# Substitutions in a minibinder against a Clostridium immunity protein 30 domain-containing protein

The target is an immunity protein 30 domain-containing protein from Clostridium.

Target sequence: MTDYANLANTEVDKLLKGEIKDMYGKYIEEIICELLIWALHSNKKANEFFINILDDSELLELLFYILLDESEDYSNDARIAAAHYIGKFDEDLLKKHKDEILYALTYEIHALHPFVNQKRPSWLNEK

Starting binder: MDLYEALEILEEIVKVAKKNGISLNRLISVIMQINFMDEEEIEEMIEFVAEEHEFSEEDREFFREKLFEFKEGKDLFFENGIELSDLIKEIYNQ

This is the structural model for those sequences.
Amino acid sequence: MTDYANLANTEVDKLLKGEIKDMYGKYIEEIICELLIWALHSNKKANEFFINILDDSELLELLFYILLDESEDYSNDARIAAAHYIGKFDEDLLKKHKDEILYALTYEIHALHPFVNQKRPSWLNEK
Amino acid sequence: MDLYEALEILEEIVKVAKKNGISLNRLISVIMQINFMDEEEIEEMIEFVAEEHEFSEEDREFFREKLFEFKEGKDLFFENGIELSDLIKEIYNQ
């Protein structure tokens, strides 16, 4: 295992052992962004974190916030990972966010939308 | 595979993608997402992208082969502190 892989697992363990939610029970944005970046960089623990909570509507809303925020506060890596996990969420939850998905499709960085590289579900085309 | 071999493969991917009209942002997404995917998911992605951009059969097979080869070396960039998405942008804009 490389020094980089050991560092990655150490950093992800710290994130997962720490407080992921604030005193109000809301996901801490900075922690989620760091986990997204590590997941994109092939860290299995970070990936496991997300795939085990793909029914959490608060996480989904935060992922859309990260994806669609046009400020430079979020790295492209975090946005790419957000788009990936959004696309794997429960369909009934995703339908509630149809307008946000359609907006992501027309955004100038459209390659970061949840379904960019796969056949899009038919319900996105229904008006 | 070493880093220079991985870079050569990446350059070939970018070249065939640009030839076929794949945008920079789509190409970054394709390359970065392959570690999230099993082999079947990668095949489905390649088929979708190649069909949408009307790849010749020759270019589709080349793109496919290079992407699977690159997947084996993708982590070498992270291990060497290289921001892969930035590198893709640099190569694409040459």

All structures and binding outcomes here are computed predictions, with no experimental measurements behind them.

## Mutant 1: Ser23Arg/Phe78Met

Ser23Arg/Phe78Met is predicted to leave binding about the same, so the starting design remains the running best. In the binder's loops, Arg23 forms a salt bridge with target Glu108 where serine had no lasting contact, and Met78 rests against target Tyr4 and His41, as phenylalanine did. An added salt bridge need not bring a net gain.

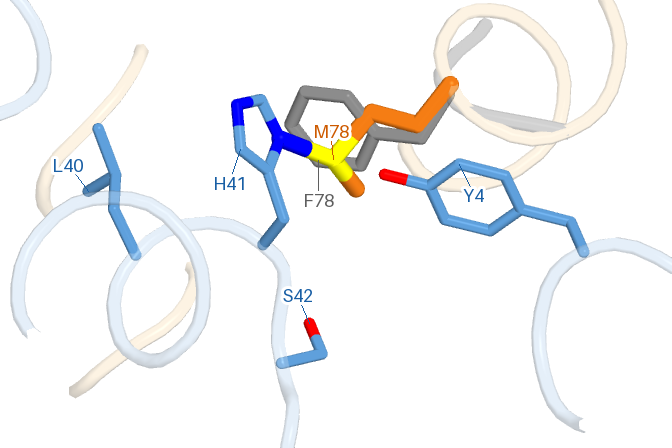
Phe78Met near target Tyr4, His41 and Ser42, with the old side chain gray, the new one orange and target residues blue. In every panel, a dashed line is a polar contact in that particular model; the text follows the consensus of the predictions, so the two can differ.

## Mutant 2: Gln33Thr/Glu83Arg

Gln33Thr/Glu83Arg is expected to be a stronger binder and becomes the running best. The binder's loop residue Glu83 sat near target Asp77, negative against negative. Arginine makes a salt bridge there and also contacts target His41. In binder helix 2, Thr33 trades glutamine's hydrogen bond to target Asn117 for contact with target His84. Relieving the repulsion is a plausible explanation, but neither substitution is tested alone, and the binder also shifts position.

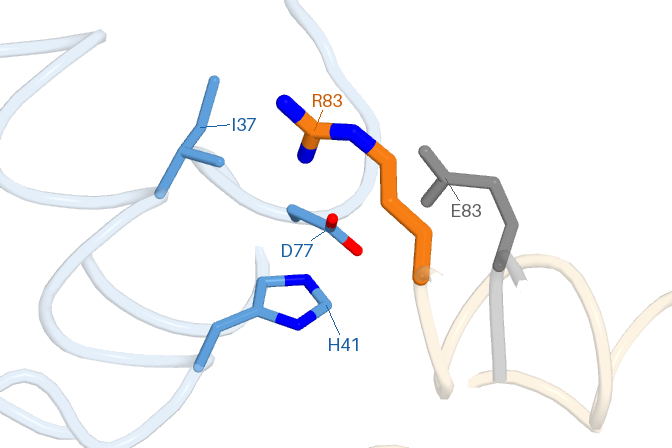
Glu83Arg beside target His41 and Asp77.

## Mutant 3: Asn25Phe/Met45Gln

Asn25Phe/Met45Gln is predicted to weaken binding sharply and is discarded. Binder Asn25, in helix 2, hydrogen-bonded to target Asn76 and the His110 backbone and lay against Leu112. Phenylalanine's ring cannot make those bonds and meets target Ala111 instead. In binder helix 3, Gln45 keeps methionine's contact with target Asn117, but is more polar. Either change could contribute.

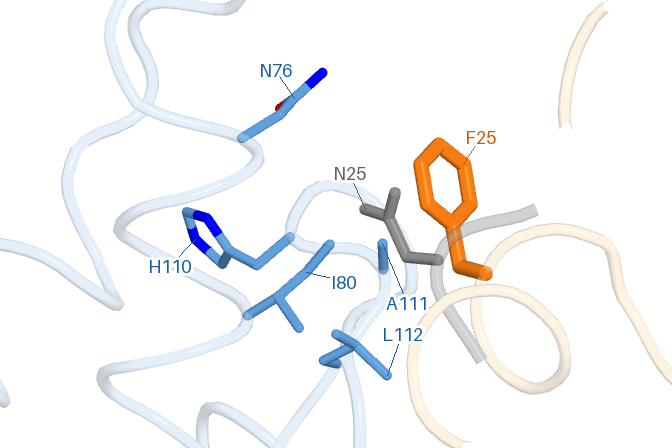
Asn25Phe among target Asn76, His110, Ala111 and Leu112.

## Mutant 4: Asn25Asp/Ile46Val

Asn25Asp/Ile46Val is expected to be a weaker binder, so mutant 2 stays. Binder Asp25 lies against target His110 and Ala111 but loses both of asparagine's hydrogen bonds, consistent with removing the amide donor. Binder position 46, in helix 3, has no persistent target contact with either residue, although shortening it could affect the binder's own packing.

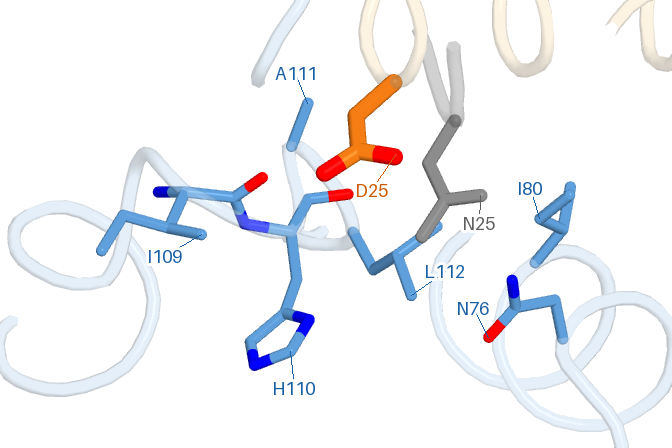
Asn25Asp near target Asn76, His110 and Ala111.

## Mutant 5: Ser29Val/Met32Tyr/Arg83Ser

Predicted binding weakens with Ser29Val/Met32Tyr/Arg83Ser, and none is kept. In binder helix 2, Val29 exchanges serine's hydrogen bond to target Asn117 for contact with target Ile80 and Val116. The bulkier Tyr32 retains target Leu40 but loses His41. Binder Ser83 gives up arginine's salt bridge to target Asp77 and its His41 contact. The new hydrophobic contacts apparently do not cover these combined losses.

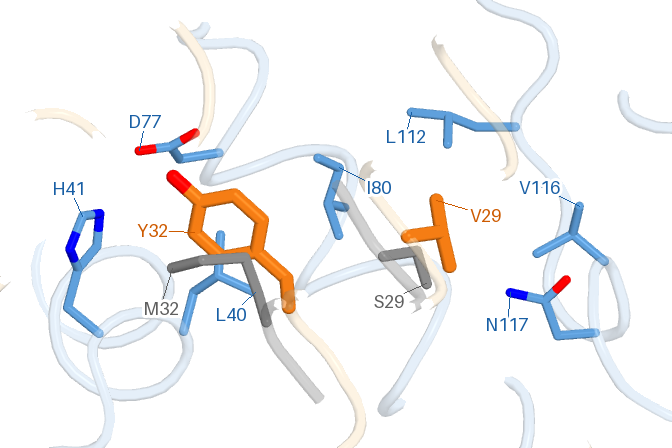
Met32Tyr and Ser29Val near target Leu40, Ile80, Val116 and Asn117.

## Mutant 6: Asn25Asp/Phe48Tyr

Asn25Asp/Phe48Tyr is also expected to be a weaker binder than the running best and is dropped. Binder Asp25 again lacks asparagine's hydrogen bonds, contacting only target Ala111. In binder helix 3, Tyr48 covers target Asn117, Gln118 and Lys119 just as phenylalanine did, with no new bond from its hydroxyl.

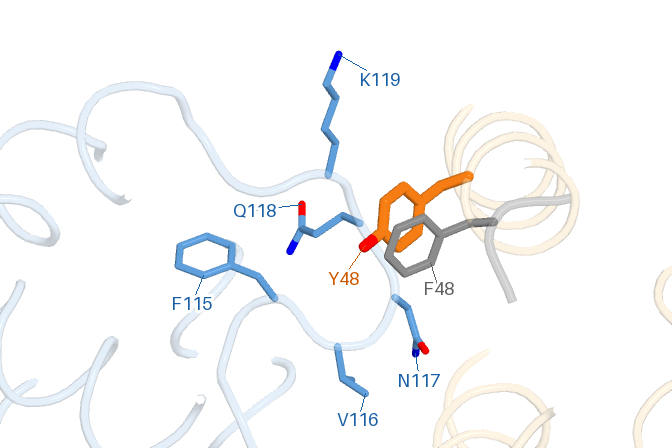
Phe48Tyr alongside target Asn117, Gln118 and Lys119.

## Mutant 7: Phe78Tyr/Glu79Val

Phe78Tyr/Glu79Val makes little difference to predicted binding, leaving mutant 2 in place. Binder Tyr78 keeps target Tyr4 and Ala8, loses Ala5 and adds a hydrogen bond to Asn43. Its loop neighbor Val79 retains contact with target Thr2 and bonds to it through the backbone. These bonds may merely replace ones otherwise made with water.

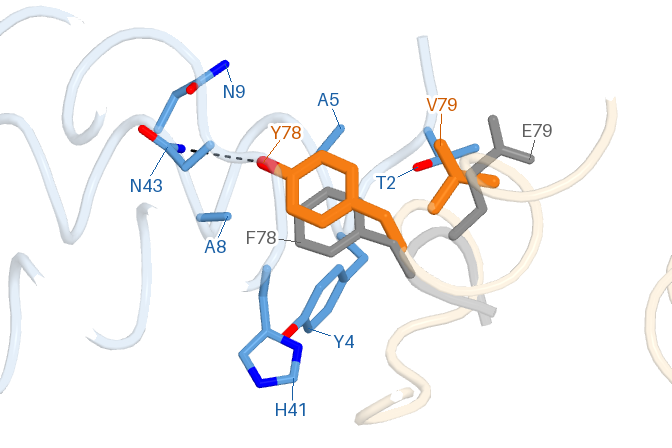
Phe78Tyr and Glu79Val near target Thr2, Tyr4, Ala8 and Asn43.

## Mutant 8: Val30Met/Asn35Pro

Val30Met/Asn35Pro is predicted to strengthen binding and becomes the running best. Both sit in binder helix 2. Met30, like valine, only grazes target Asn117. Pro35 gives up asparagine's hydrogen bond to target Ser42, which binder Lys74 now bonds to instead. The contacts do not really explain the gain, though proline might favor a useful backbone shape.

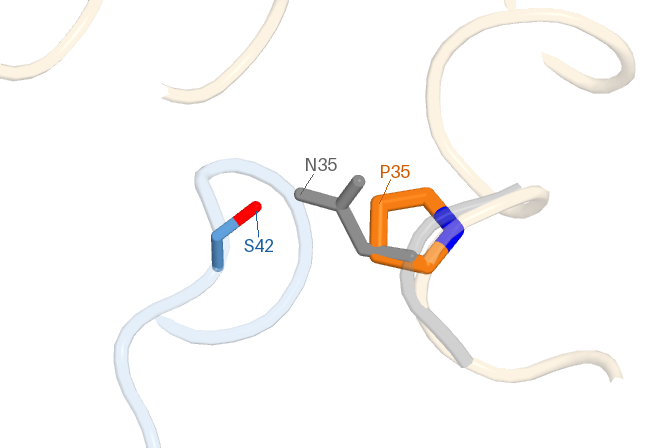
Asn35Pro next to target Ser42.

## Mutant 9: Ile28Val/Pro35Gln

Ile28Val/Pro35Gln is expected to be a much weaker binder and is set aside. In binder helix 2, the shorter Val28 still meets target Ile80. Gln35 brushes target Ala39 and Leu40 as well as Ser42, which proline only skimmed. Binder Asn25 loses its hydrogen bond to target Asn76. Such modest changes leave the size of the drop unexplained.

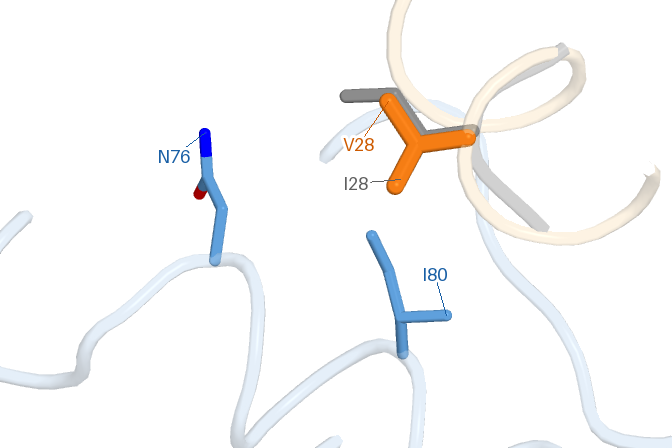
Ile28Val near target Asn76 and Ile80.

## Mutant 10: Ile28Pro/Met32Ile

Ile28Pro/Met32Ile is predicted to weaken binding greatly, so mutant 8 stays. Binder Pro28 loses target Ile80, while Ile32 keeps target Leu40 but loses His41. Binder Asn25 also loses its bonds and its contact with target Leu112. Proline lacks the backbone NH that helices rely on, so distortion of this part of helix 2 is one reasonable inference.

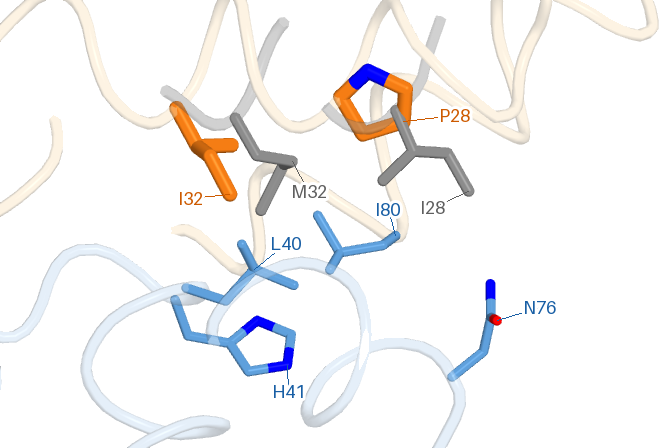
Met32Ile and Ile28Pro facing target Leu40, His41 and Ile80.

## Mutant 11: Asn25Asp/Phe36Leu/Lys74Ile

Asn25Asp/Phe36Leu/Lys74Ile is expected to be a stronger binder, and all three carry forward. In binder helix 2, Phe36 lay against target Asn47, whereas Leu36 nestles among target Ala39, Leu40, His84 and Tyr85. The smaller side chain may suit this largely nonpolar patch better.

In binder helix 4, Ile74 only skims target Ser42, giving up lysine's hydrogen bonds to Ser42 and the Leu40 backbone and its His41 contact. Binder Asp25 again trades hydrogen bonds for contact with target His110 and Ala111. The binder settles differently, bringing its Met32 against target Ile80. Since Asp25 also appears in mutants 4 and 6, its effect may depend on context, and the gain belongs to the combination.

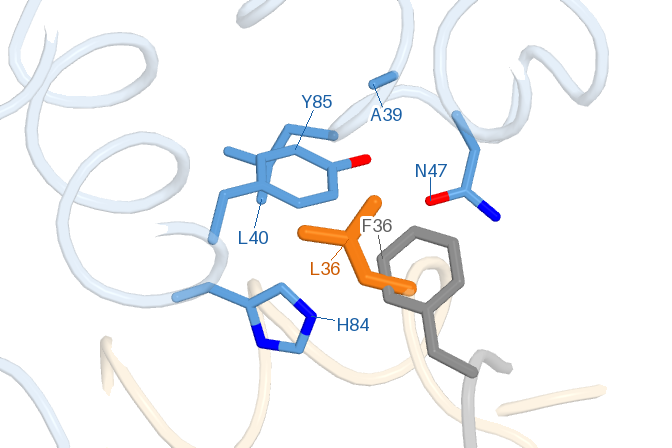
Phe36Leu among target Ala39, Leu40, Asn47, His84 and Tyr85.

## Mutant 12: Glu79Gln/Asn80Pro

Predicted binding strengthens with Glu79Gln/Asn80Pro, the new running best. In this binder loop, Gln79 loosens glutamate's contact with target Tyr4, while Pro80 meets that ring where asparagine had no stable contact. Binder Phe78 also gains target Ser42. Proline often sits well against aromatic rings and may stiffen the loop too.

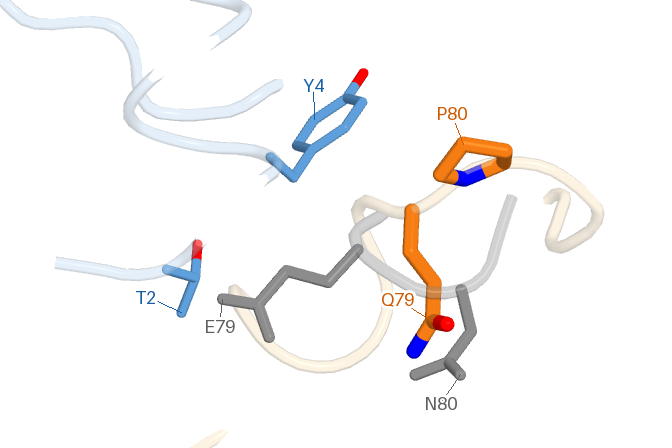
Glu79Gln and Asn80Pro near target Thr2 and Tyr4.

## Mutant 13: Gln79Lys/Pro80Leu

Gln79Lys/Pro80Leu is expected to be a far weaker binder and is not kept. Binder Lys79 contacts target Tyr4 more than glutamine did, but Leu80 loses it. This suggests that proline offers more than hydrophobicity, although lysine's positive charge could also matter.

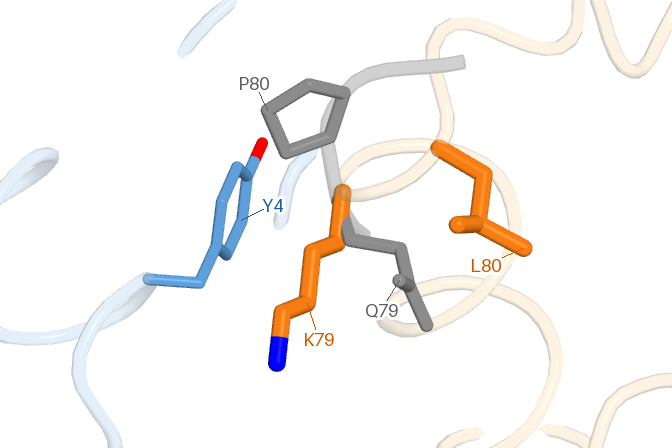
Gln79Lys and Pro80Leu beside target Tyr4.

## Mutant 14: Leu36Phe/Phe48Tyr

Leu36Phe/Phe48Tyr is predicted to weaken binding severely, so mutant 12 stays. Binder Leu36 had met target Ala39, Leu40, His84 and Tyr85, and binder Phe48 had covered target Asn117 through Lys119. The mutant's placement is too uncertain to assign new contacts. Crowding at position 36 is possible, but Tyr48 also appears in mutant 6 and may contribute.

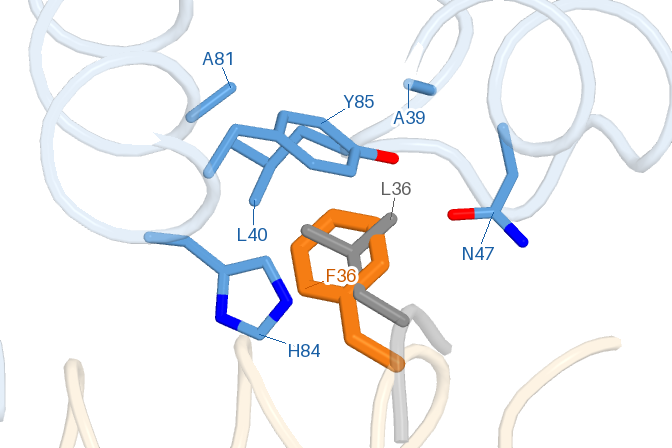
Leu36Phe near target Ala39, Leu40, His84 and Tyr85.

## Mutant 15: Met32Leu/Phe48Leu

Met32Leu/Phe48Leu leaves predicted binding essentially unchanged and is not adopted. Binder Leu32 preserves methionine's contacts with target Leu40 and Ile80. Binder Leu48 keeps target Asn117 and Gln118 but no longer reaches Lys119. Together they suggest that both positions tolerate another hydrophobic side chain.

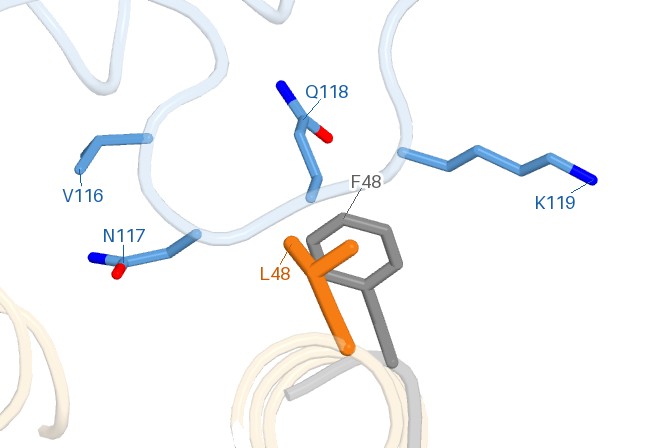
Phe48Leu alongside target Asn117, Gln118 and Lys119.

## Mutant 16: Glu41Pro/Phe78Met

Glu41Pro/Phe78Met is expected to be a much weaker binder and is discarded. Pro41 removes binder helix 3's salt bridge to target Lys88 and may disturb the helix. Binder Met78 keeps target Tyr4 and His41 but loses Ser42. Phe78Met was tolerated in mutant 1, which points toward Pro41, though the backgrounds differ.

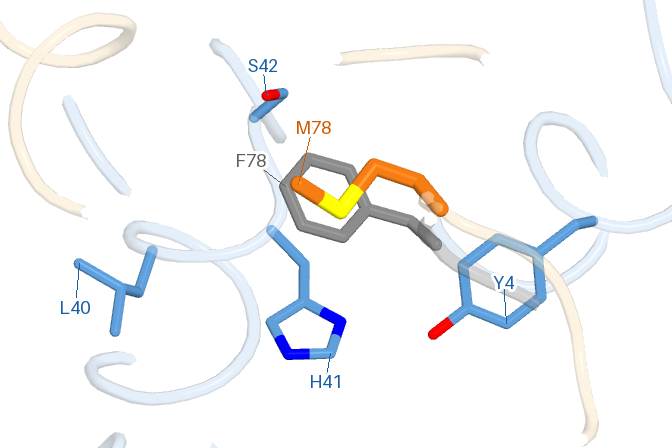
Phe78Met near target Tyr4, His41 and Ser42.

## The final design and what the target wants

Mutant 12 is the overall best and is predicted to bind far more strongly than the starting design. It carries Asn25Asp/Val30Met/Gln33Thr/Asn35Pro/Phe36Leu/Lys74Ile/Glu79Gln/Asn80Pro/Glu83Arg.

Final binder: MDLYEALEILEEIVKVAKKNGISLDRLISMIMTIPLMDEEEIEEMIEFVAEEHEFSEEDREFFREKLFEFKEGIDLFFQPGIRLSDLIKEIYNQ

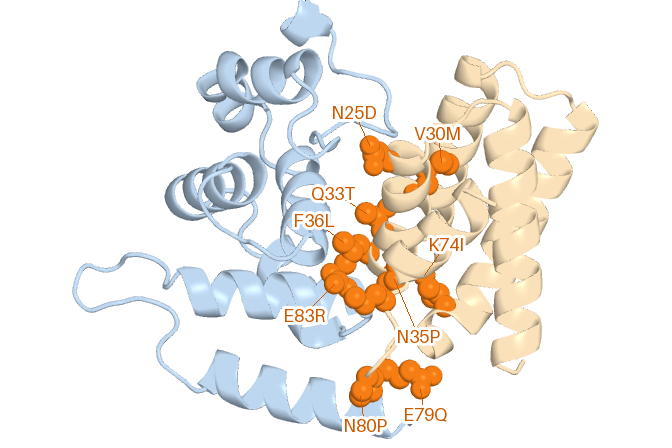
The final complex, with the target pale blue, the binder pale orange and side chains that differ from the start as orange spheres.

The predictions favor moderately sized hydrophobic side chains on binder helix 2: methionine or leucine at 32 against target Leu40 and Ile80, and leucine at 36 against target Ala39, Leu40, His84 and Tyr85. Around target Val116 through Lys119, they favor hydrogen bonds from binder Arg26 and Ser29, backed by nonpolar Met30, Met45, Val49 and phenylalanine or leucine at 48.

Target Tyr4 is best served by binder Pro80 and a large side chain such as Phe78, and target Ser42 by binder Pro35 and a hydrogen bond from Asp75. The favored designs also pair binder Glu41 with target Lys88 and replace the acid at binder 83, which started near target Asp77.

The predictions disfavor combinations that put aromatics at binder 25 or 32, restore Phe36, add Tyr48, shorten Ile28, introduce proline at 28 or 41, or remove it from 35 or 80. Because every mutant changes several residues, these preferences are inferences from combinations.